Designing a nanobody against YneQ

The target is YneQ from Bacillales: MAFGIKKEELNLWKAVVASGEVALLTHYWYDERFPQYNTVTKAGCSNRQKLIRWGKSHGLKEEWLHERECFPHFDLIGKQEEEIVQIERKSNNAVLINGIK

The starting nanobody, numbered sequentially along its chain: EVQLQASGGGLVQPGGSLRLSCAASGIISSFFFVSWYRQAPGKQREVVATIFSNGELHYQDSVEGRFTISRDMAKNTVYLQMNSLKPEDTAVYFCNALRLRTGSQDYWGQGTQVTVSS

Co-folded model of the target and the binder:
């Protein structure tokens, strides 16, 4: 179950993604089947090729891309999520919408 | 409405192999994860293997090293390759998928029977 994001944060993420920038939005997620996870980070961009290039720079595979929702995006969890978010705190390559991680 | 259909079950001797398929009527890349479950007669349903959208894999201890979960995005299908089968692997196998959004949606398919006996 995904929870713990504010409506304004989601709307800001959508606006930044629609503008053609890579944007990261972190929210809480819980499923008792996988209690070791508590967050997921969406990394999205309306520009599919830009998102793929950004993803490859972090070791993400193009085949992991979700393309059916409103915008193309990656769902990041676990150690991969933590490493990518920390890298992007120091870089200007993506916009971090919130600071949960 | 998303429909999941598991297939590929059958009767096999101990030590044999089977590959199960989970075909989705919806787009498989929209799922946050896909899991294989099994249920033996008189037992509770248990998770066997899971593949997350980011490629992360989880296996039940009793099947790790023998079973491999994978997916083929072009065929919109998730597979469970089952090797070194044992009589205790006998069960109905089901696939399950979770779509992560507001109010997360959990989808279940009809199962396929796997029987391991000599």
């Amino acid at each position: 179950m995904a929870f713990g994001i504010k409506k304004e944060e989601l709307n800001l993420w959508k606006a930044v993604v629609a503008s053609g920038e890579v944007a990261l939005l972190t929210h809480y997620w819980y499923d008792e089947r996988f209690p070791q996870y508590n967050t997921v980070t969406k990394a999205g961009c309306s520009n599919r090729q830009k998102l793929i290039r950004w993803g490859k720079s972090h070791g993400l595979k193009e085949e992991w891309l979700h393309e059916r929702e409103c915008f193309p995006h990656f769902d990041l969890i676990g150690k991969q999520e933590e490493e990518i978010v920390q890298i992007e705190r120091k870089s200007n390559n993506a916009v971090l919408i919130n600071g949960i991680k | 409405e998303v429909q999941l259909q598991a297939s590929g079950g059958g009767l096999v001797q101990p030590g044999g192999s089977l590959r199960l398929s989970c075909a989705a009527s919806g787009i498989i890349s929209s799922f946050f994860f896909v899991s294989w479950y099994r249920q033996a007669p008189g037992k509770q349903r248990e998770v066997v293997a899971t593949i997350f959208s980011n490629g992360e894999l989880h296996y039940q201890d009793s099947v790790e090293g023998r079973f491999t979960i994978s997916r083929d995005m072009a065929k919109n299908t998730v597979y469970l390759q089952m090797n070194s089968l044992k009589p205790e692997d006998t069960a109905v196998y089901f696939c399950n998928a979770l779509r992560l959004r507001t109010g997360s949606q959990d989808y279940w398919g009809q199962g396929t029977q796997v029987t391991v006996s000599s």

All structures and effects on binding are computed estimates, untested by experiment.

Problem: The binder's Asn54 (CDR2) touches the target's Ile77 and hydrogen-bonds to Gln80, while its Asn96 (CDR3) hydrogen-bonds to the target's Arg33. What do p.Asn54Ile and p.Asn96Ser do to predicted affinity?

Solution: They raise it greatly, and this variant becomes the running best. Ile54 nestles against the target's Trp64, Leu76, Ile77 and Gln80, while Ser96 makes no lasting contact. Covering that largely hydrophobic patch probably outweighs the lost hydrogen bonds, though neither change is tested alone.

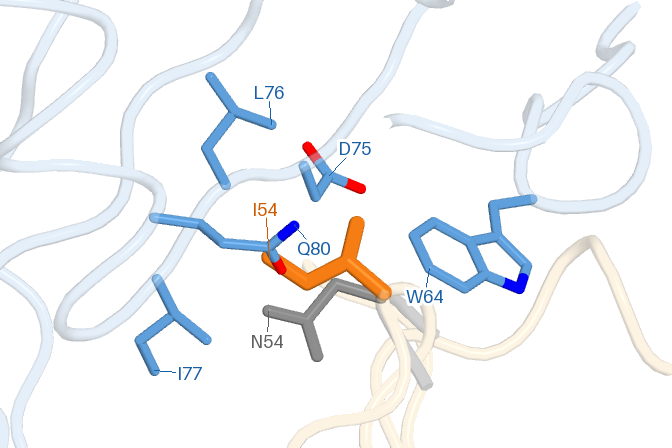
The p.Asn54Ile site beside the target's Trp64, Leu76, Ile77 and Gln80, with the old side chain gray, the new orange and target residues blue. Throughout, dashed lines are the polar contacts of just the one model drawn; the discussion ignores those that don't recur across predictions.

Problem: The binder's Phe32 (CDR1) rests against the target's Trp29, Val40, Asp75 and Ile77, and Ile54 covers the Trp64 patch. With p.Phe32Leu and p.Ile54Asn, is affinity predicted to rise or fall?

Solution: It falls steeply, so both are dropped. Leu32 reaches only the target's Trp29, and Asn54 only hydrogen-bonds to Gln80. Losing hydrophobic cover at both sites is the likely cost.

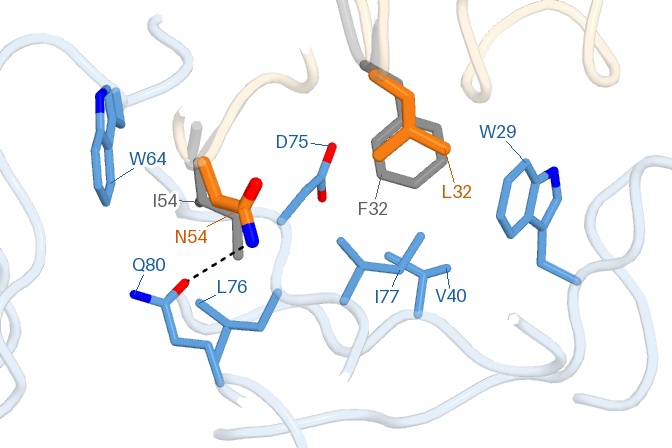
The p.Phe32Leu and p.Ile54Asn sites with the target's Trp29, Val40, Trp64 and Ile77.

Problem: The binder's Phe52 (CDR2) lies against the target's Phe34, Tyr37 and Ile77; Thr102 (CDR3) has no regular partner. How do p.Phe52Arg and p.Thr102Ile alter modelled recognition?

Solution: It worsens greatly, and neither is kept. The binder shifts, and Arg52 loses the target's Tyr37 while hydrogen-bonding to the Ile77 backbone. Ile102 stays unengaged. A charge probably suits these nonpolar surroundings poorly.

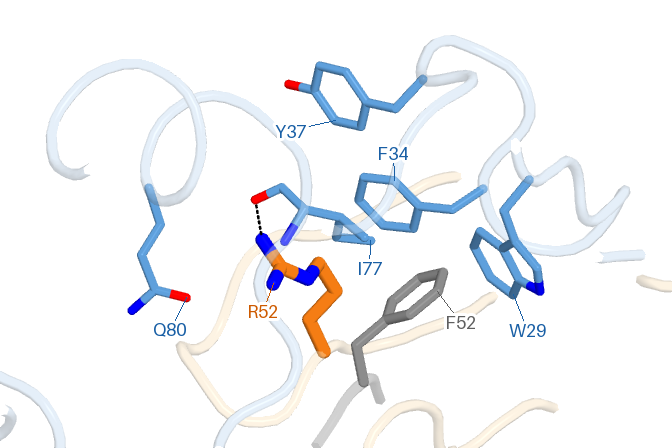
The p.Phe52Arg site with the target's Phe34, Tyr37 and Ile77.

Problem: The binder's Ser29 (CDR1) makes a backbone hydrogen bond to the target's His66, and Arg101 (CDR3) sits near the target's similarly positive Arg68. Could p.Ser29Thr and p.Arg101Asn cost some predicted grip?

Solution: No, it stays about the same, and the running best stands. Thr29 keeps the bond, which needs no particular side chain. Asn101 only grazes the target's Arg68, and removing the repulsion brings no evident benefit.

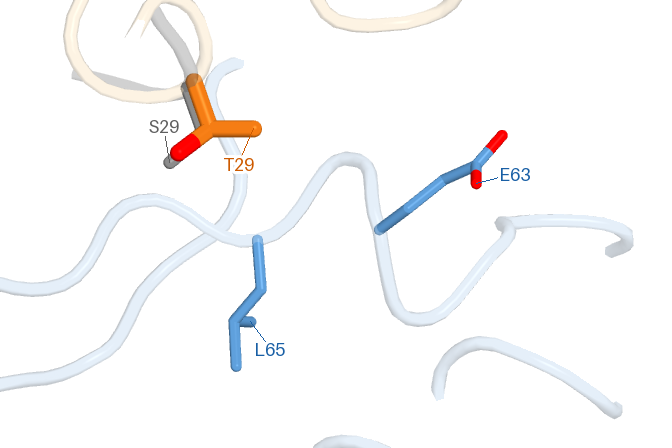
The p.Ser29Thr site near the target's Glu63 and Leu65.

Problem: The binder's Phe32 spans the target's Trp29, Val40, Asp75 and Ile77, and Thr50 (CDR2) touches the target's Phe34. What do p.Phe32Trp and p.Thr50Leu do to computed affinity?

Solution: They lower it sharply and are discarded. The binder can no longer be placed reliably, so its contacts are unknown. Both side chains grow, making crowding plausible.

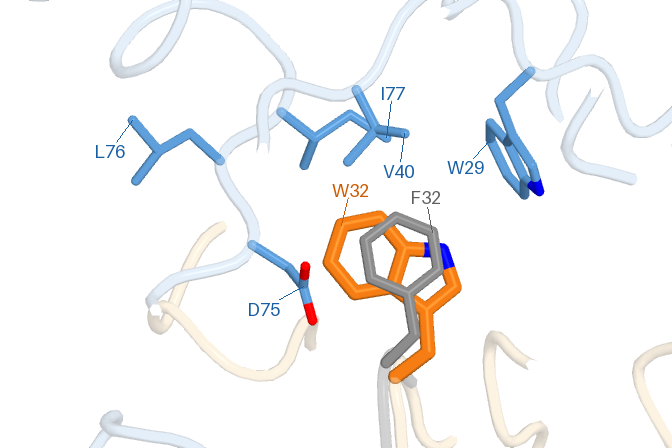
The p.Phe32Trp site with the target's Trp29, Val40, Asp75 and Ile77.

Problem: The binder's Ser29 bonds to the target's His66, and Leu100 (CDR3) leans on the target's Trp29, Val40 and Asp75. Does a variant with p.Ser29Lys and p.Leu100Gln lose or gain predicted affinity?

Solution: It loses affinity and is set aside. Lys29 preserves the backbone bond, but Gln100 leaves leucine's site and merely brushes the target's Arg68. New hydrogen bonds from the binder's Arg101 apparently cannot replace that nonpolar contact.

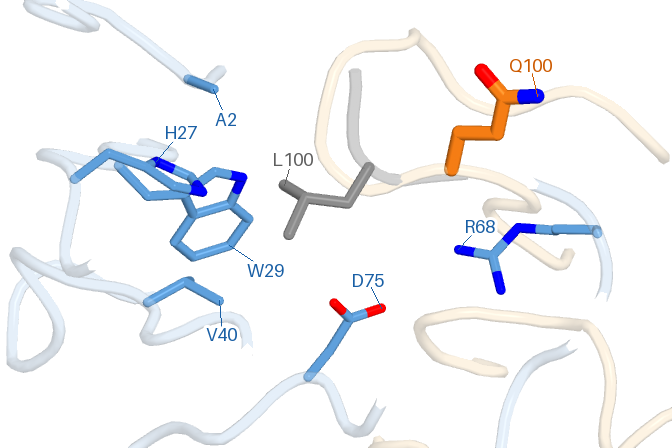
The p.Leu100Gln site with the target's Trp29, Val40, Arg68 and Asp75.

Problem: The binder's Ser30 (CDR1) skims the target's His66, and Phe32 occupies the Trp29 and Val40 site. How do p.Ser30Gly and p.Phe32Met alter predicted recognition?

Solution: It worsens, so the running best stays. Gly30 skims the target much as serine does. Met32 keeps the target's Val40 and Ile77 but loses Trp29 and Asp75, suggesting that a flexible chain replaces the flat ring poorly.

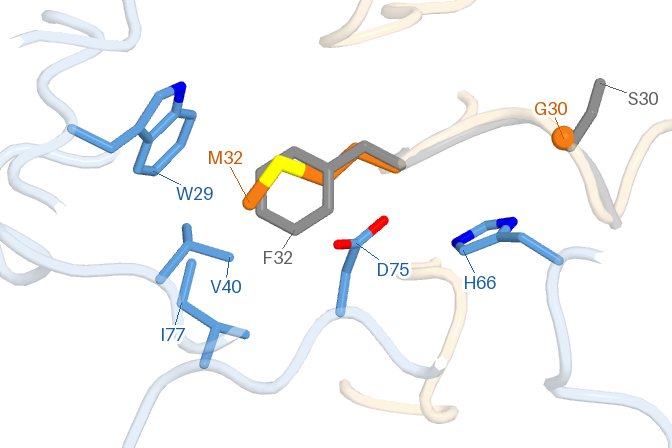
The p.Ser30Gly and p.Phe32Met sites with the target's Trp29, Val40, His66 and Ile77.

Problem: The binder's Phe33 (CDR1) contacts the target's Trp29, Arg33 and Phe34, and Asp106 (CDR3) forms a salt bridge with that arginine. Could p.Phe33Val and p.Asp106Gly cost some modelled grip?

Solution: Yes, it loosens, and both are dropped. Val33 reaches only the target's Phe34, and glycine cannot form the salt bridge. Either loss could be responsible.

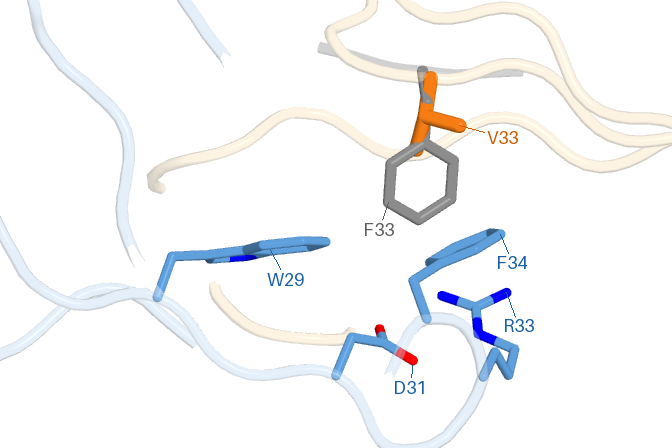
The p.Phe33Val site with the target's Trp29, Arg33 and Phe34.

Problem: The binder's Phe32 sits among the target's Trp29, Val40, Asp75 and Ile77, while Thr102 is unengaged. What do p.Phe32Gly and p.Thr102Ile do to expected affinity?

Solution: They lower it greatly, and neither is kept. Gly32 hardly reaches even the target's Ile77. Ile102 meets the target's Ala2 and Phe3, seemingly small compensation for the vacated site.

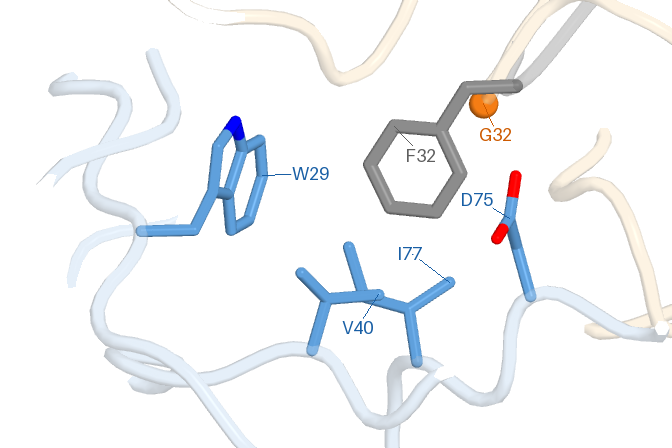
The p.Phe32Gly site with the target's Trp29, Val40, Asp75 and Ile77.

Problem: The binder's Phe32 and Phe52 both touch the target's Ile77, the former also meeting Trp29, Val40 and Asp75, the latter Phe34 and Tyr37. With p.Phe32Ile and p.Phe52Leu, is affinity predicted to rise or fall?

Solution: It falls, and the running best stands. Both replacements keep the same partners, so their contacts do not explain the result. Flat rings may simply fit more closely.

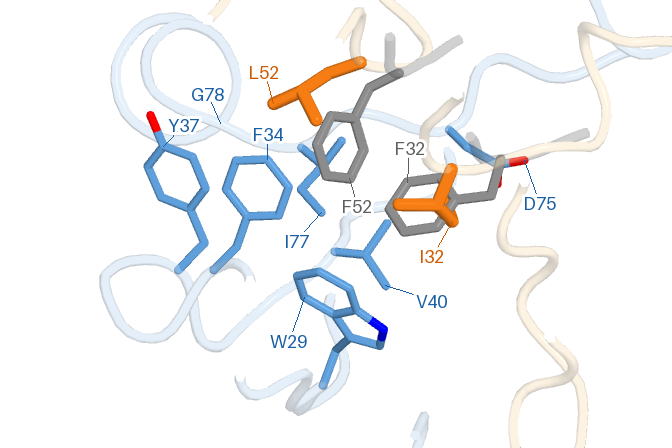
The p.Phe32Ile and p.Phe52Leu sites with the target's Trp29, Phe34, Tyr37 and Ile77.

Problem: The binder's Thr50 touches the target's Phe34, and Arg99 (CDR3) lies near the target's positive Arg68. How do p.Thr50Ser and p.Arg99Tyr alter computed recognition?

Solution: It is essentially unchanged, and neither is adopted. Ser50 still touches the target's Phe34, and Tyr99 hydrogen-bonds to Glu69. The binder's Ser29 loses its backbone bond, so gains and losses may cancel.

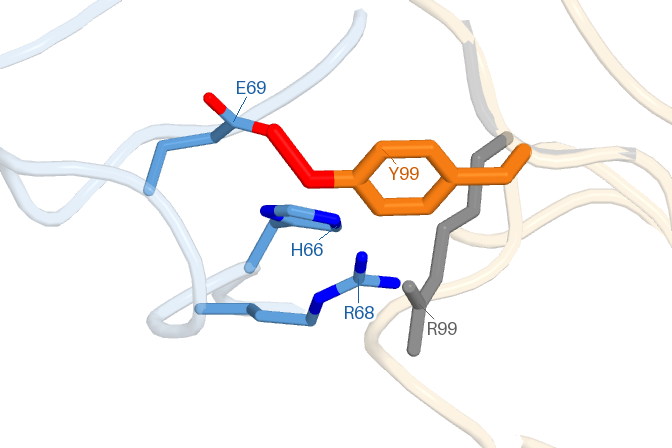
The p.Arg99Tyr site with the target's His66, Arg68 and Glu69.

Problem: The binder's Phe33 meets the target's Trp29, Arg33 and Phe34, and Ile54 meets the target's Trp64, Leu76, Ile77 and Gln80. Could p.Phe33Tyr and p.Ile54Phe cost some predicted grip?

Solution: Yes, it loosens greatly, and both are discarded. No dependable binding arrangement emerges. The added bulk may not fit, though there are no contacts to show where.

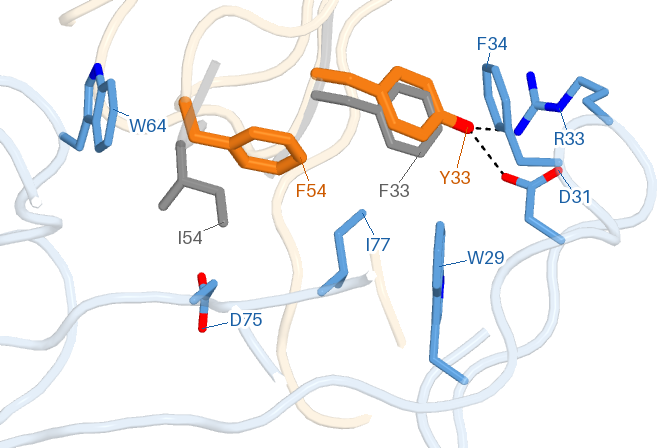
The p.Phe33Tyr and p.Ile54Phe sites with the target's Trp29, Arg33, Phe34 and Trp64.

Problem: The binder's Ser30 grazes the target's His66, and Phe33 lies against the target's Trp29, Arg33 and Phe34. What do p.Ser30Leu and p.Phe33Tyr do to modelled affinity?

Solution: They lower it and are dropped. Leu30 leans on the target's Arg68, while Tyr33 keeps Trp29 and Phe34 and hydrogen-bonds to Asp31 and Arg33. These contacts do not explain the decline. The milder loss here hints that Phe54 contributes to the previous one.

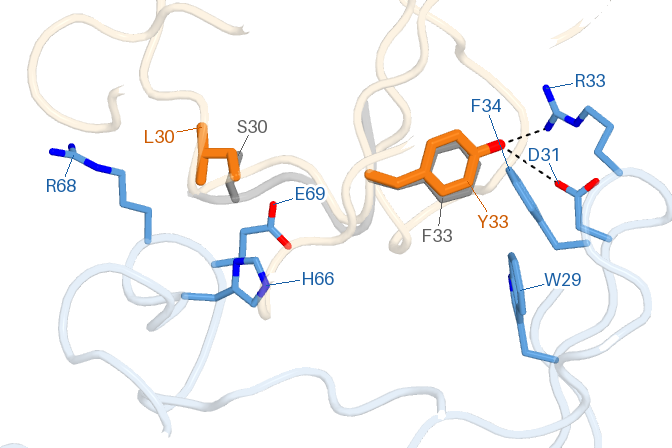
The p.Ser30Leu and p.Phe33Tyr sites with the target's Asp31, Arg33, Phe34 and Arg68.

Problem: The binder's Ser29 bonds to the target's His66, and Phe33 joins the target's Trp29, Arg33 and Phe34. Does a variant with p.Ser29Gly and p.Phe33Ser lose or gain predicted affinity?

Solution: It loses affinity, and the running best stays. Gly29 retains the backbone bond, but Ser33 holds no lasting contact, making the missing ring the likelier cause.

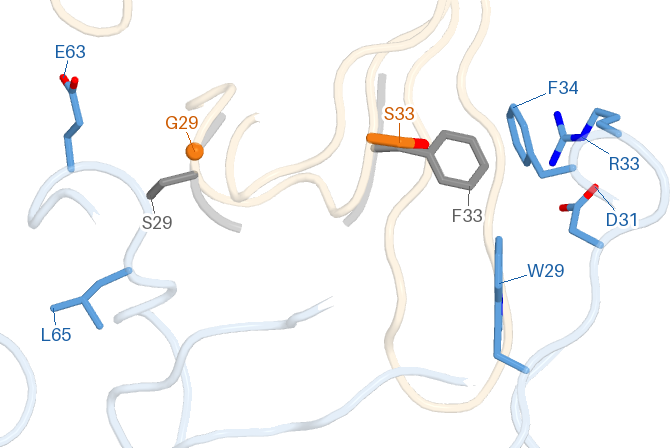
The p.Ser29Gly and p.Phe33Ser sites with the target's Trp29, Arg33, Phe34 and Leu65.

Problem: The binder's Glu56 (CDR2) hydrogen-bonds to the target's Tyr37, and Asp106 pairs with the target's Arg33. How do p.Glu56Leu and p.Asp106Glu alter predicted recognition?

Solution: It improves, and this variant becomes the running best. Leu56 rests against the target's Tyr37, and Glu106 keeps the salt bridge. Nonpolar contact with the tyrosine, the longer acid's reach, or both may help.

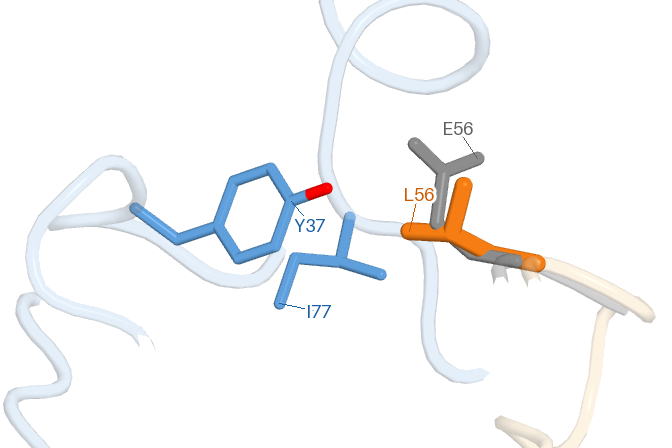
The p.Glu56Leu site with the target's Tyr37 and Ile77.

Problem: The binder's Arg101 is near the target's Arg68, and Ser104 (CDR3) brushes the target's Met1 and Ala2. Could p.Arg101Asp and p.Ser104Glu cost some computed grip?

Solution: No, it holds about level, and neither is adopted. Asp101 forms a salt bridge with the target's Arg68 but approaches the negative Glu69. Glu104 hydrogen-bonds to the target's Trp29 and the backbone of Met1 and Ala2. Repulsion and the cost of shedding water may offset these bonds.

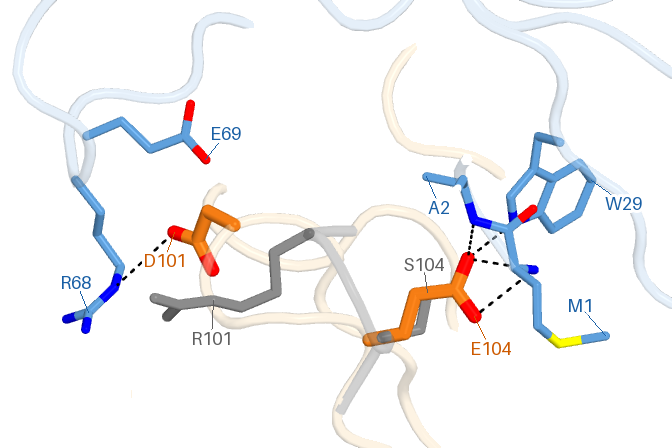
The p.Arg101Asp and p.Ser104Glu sites with the target's Met1, Ala2, Trp29, Arg68 and Glu69.

Problem: In the running best, the binder's Ser30 touches the target's Arg68, and Phe52 touches the target's Phe34 and Ile77. What do p.Ser30Tyr and p.Phe52Met do to predicted affinity?

Solution: They lower it sharply and are discarded. Tyr30 still meets the target's Arg68, and Met52 keeps phenylalanine's partners and adds Tyr37. Contacts leave so large a drop unexplained, though losing the ring may matter.

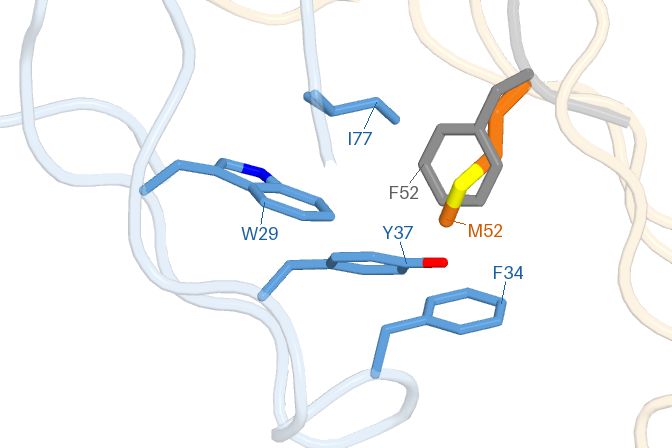
The p.Phe52Met site with the target's Phe34, Tyr37 and Ile77.

The overall best carries p.Asn54Ile, p.Glu56Leu, p.Asn96Ser and p.Asp106Glu, and is predicted to bind far better than the start: EVQLQASGGGLVQPGGSLRLSCAASGIISSFFFVSWYRQAPGKQREVVATIFSIGLLHYQDSVEGRFTISRDMAKNTVYLQMNSLKPEDTAVYFCSALRLRTGSQEYWGQGTQVTVSS

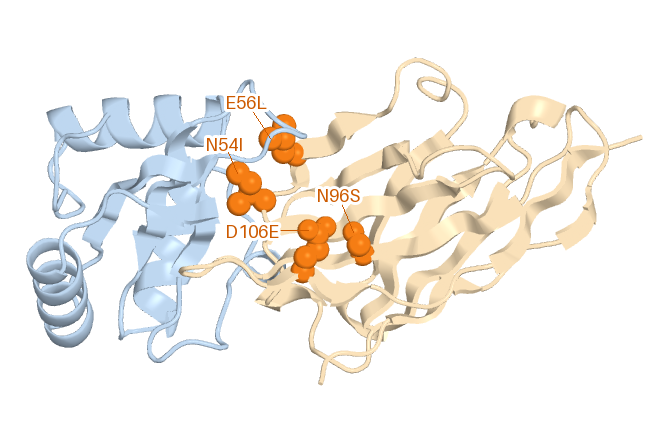
The final complex, with the target pale blue, the binder pale orange and side chains that differ from the start as orange spheres.

The predictions favor a binder that covers YneQ's nonpolar surface with closely fitting side chains, although paired changes leave individual credit uncertain. They favor phenylalanine at binder position 32 against the target's Trp29 and Val40, at 33 against Trp29, Arg33 and Phe34, and at 52 against Phe34 and Ile77. Aliphatic side chains complete the cover: Ile54 at the target's Trp64 and Leu76, Leu56 at its Tyr37, and Leu100 at its Val40. An acid at binder position 106 pairs with the target's Arg33.

Binder position 29 bonds through its backbone and seems tolerant, while changing the charge at 99 or 101 brings no predicted gain. The predictions disfavor replacing the phenylalanines, even with similar residues, putting polar side chains at 54 or 100, and adding bulk at 32, 50 or 54.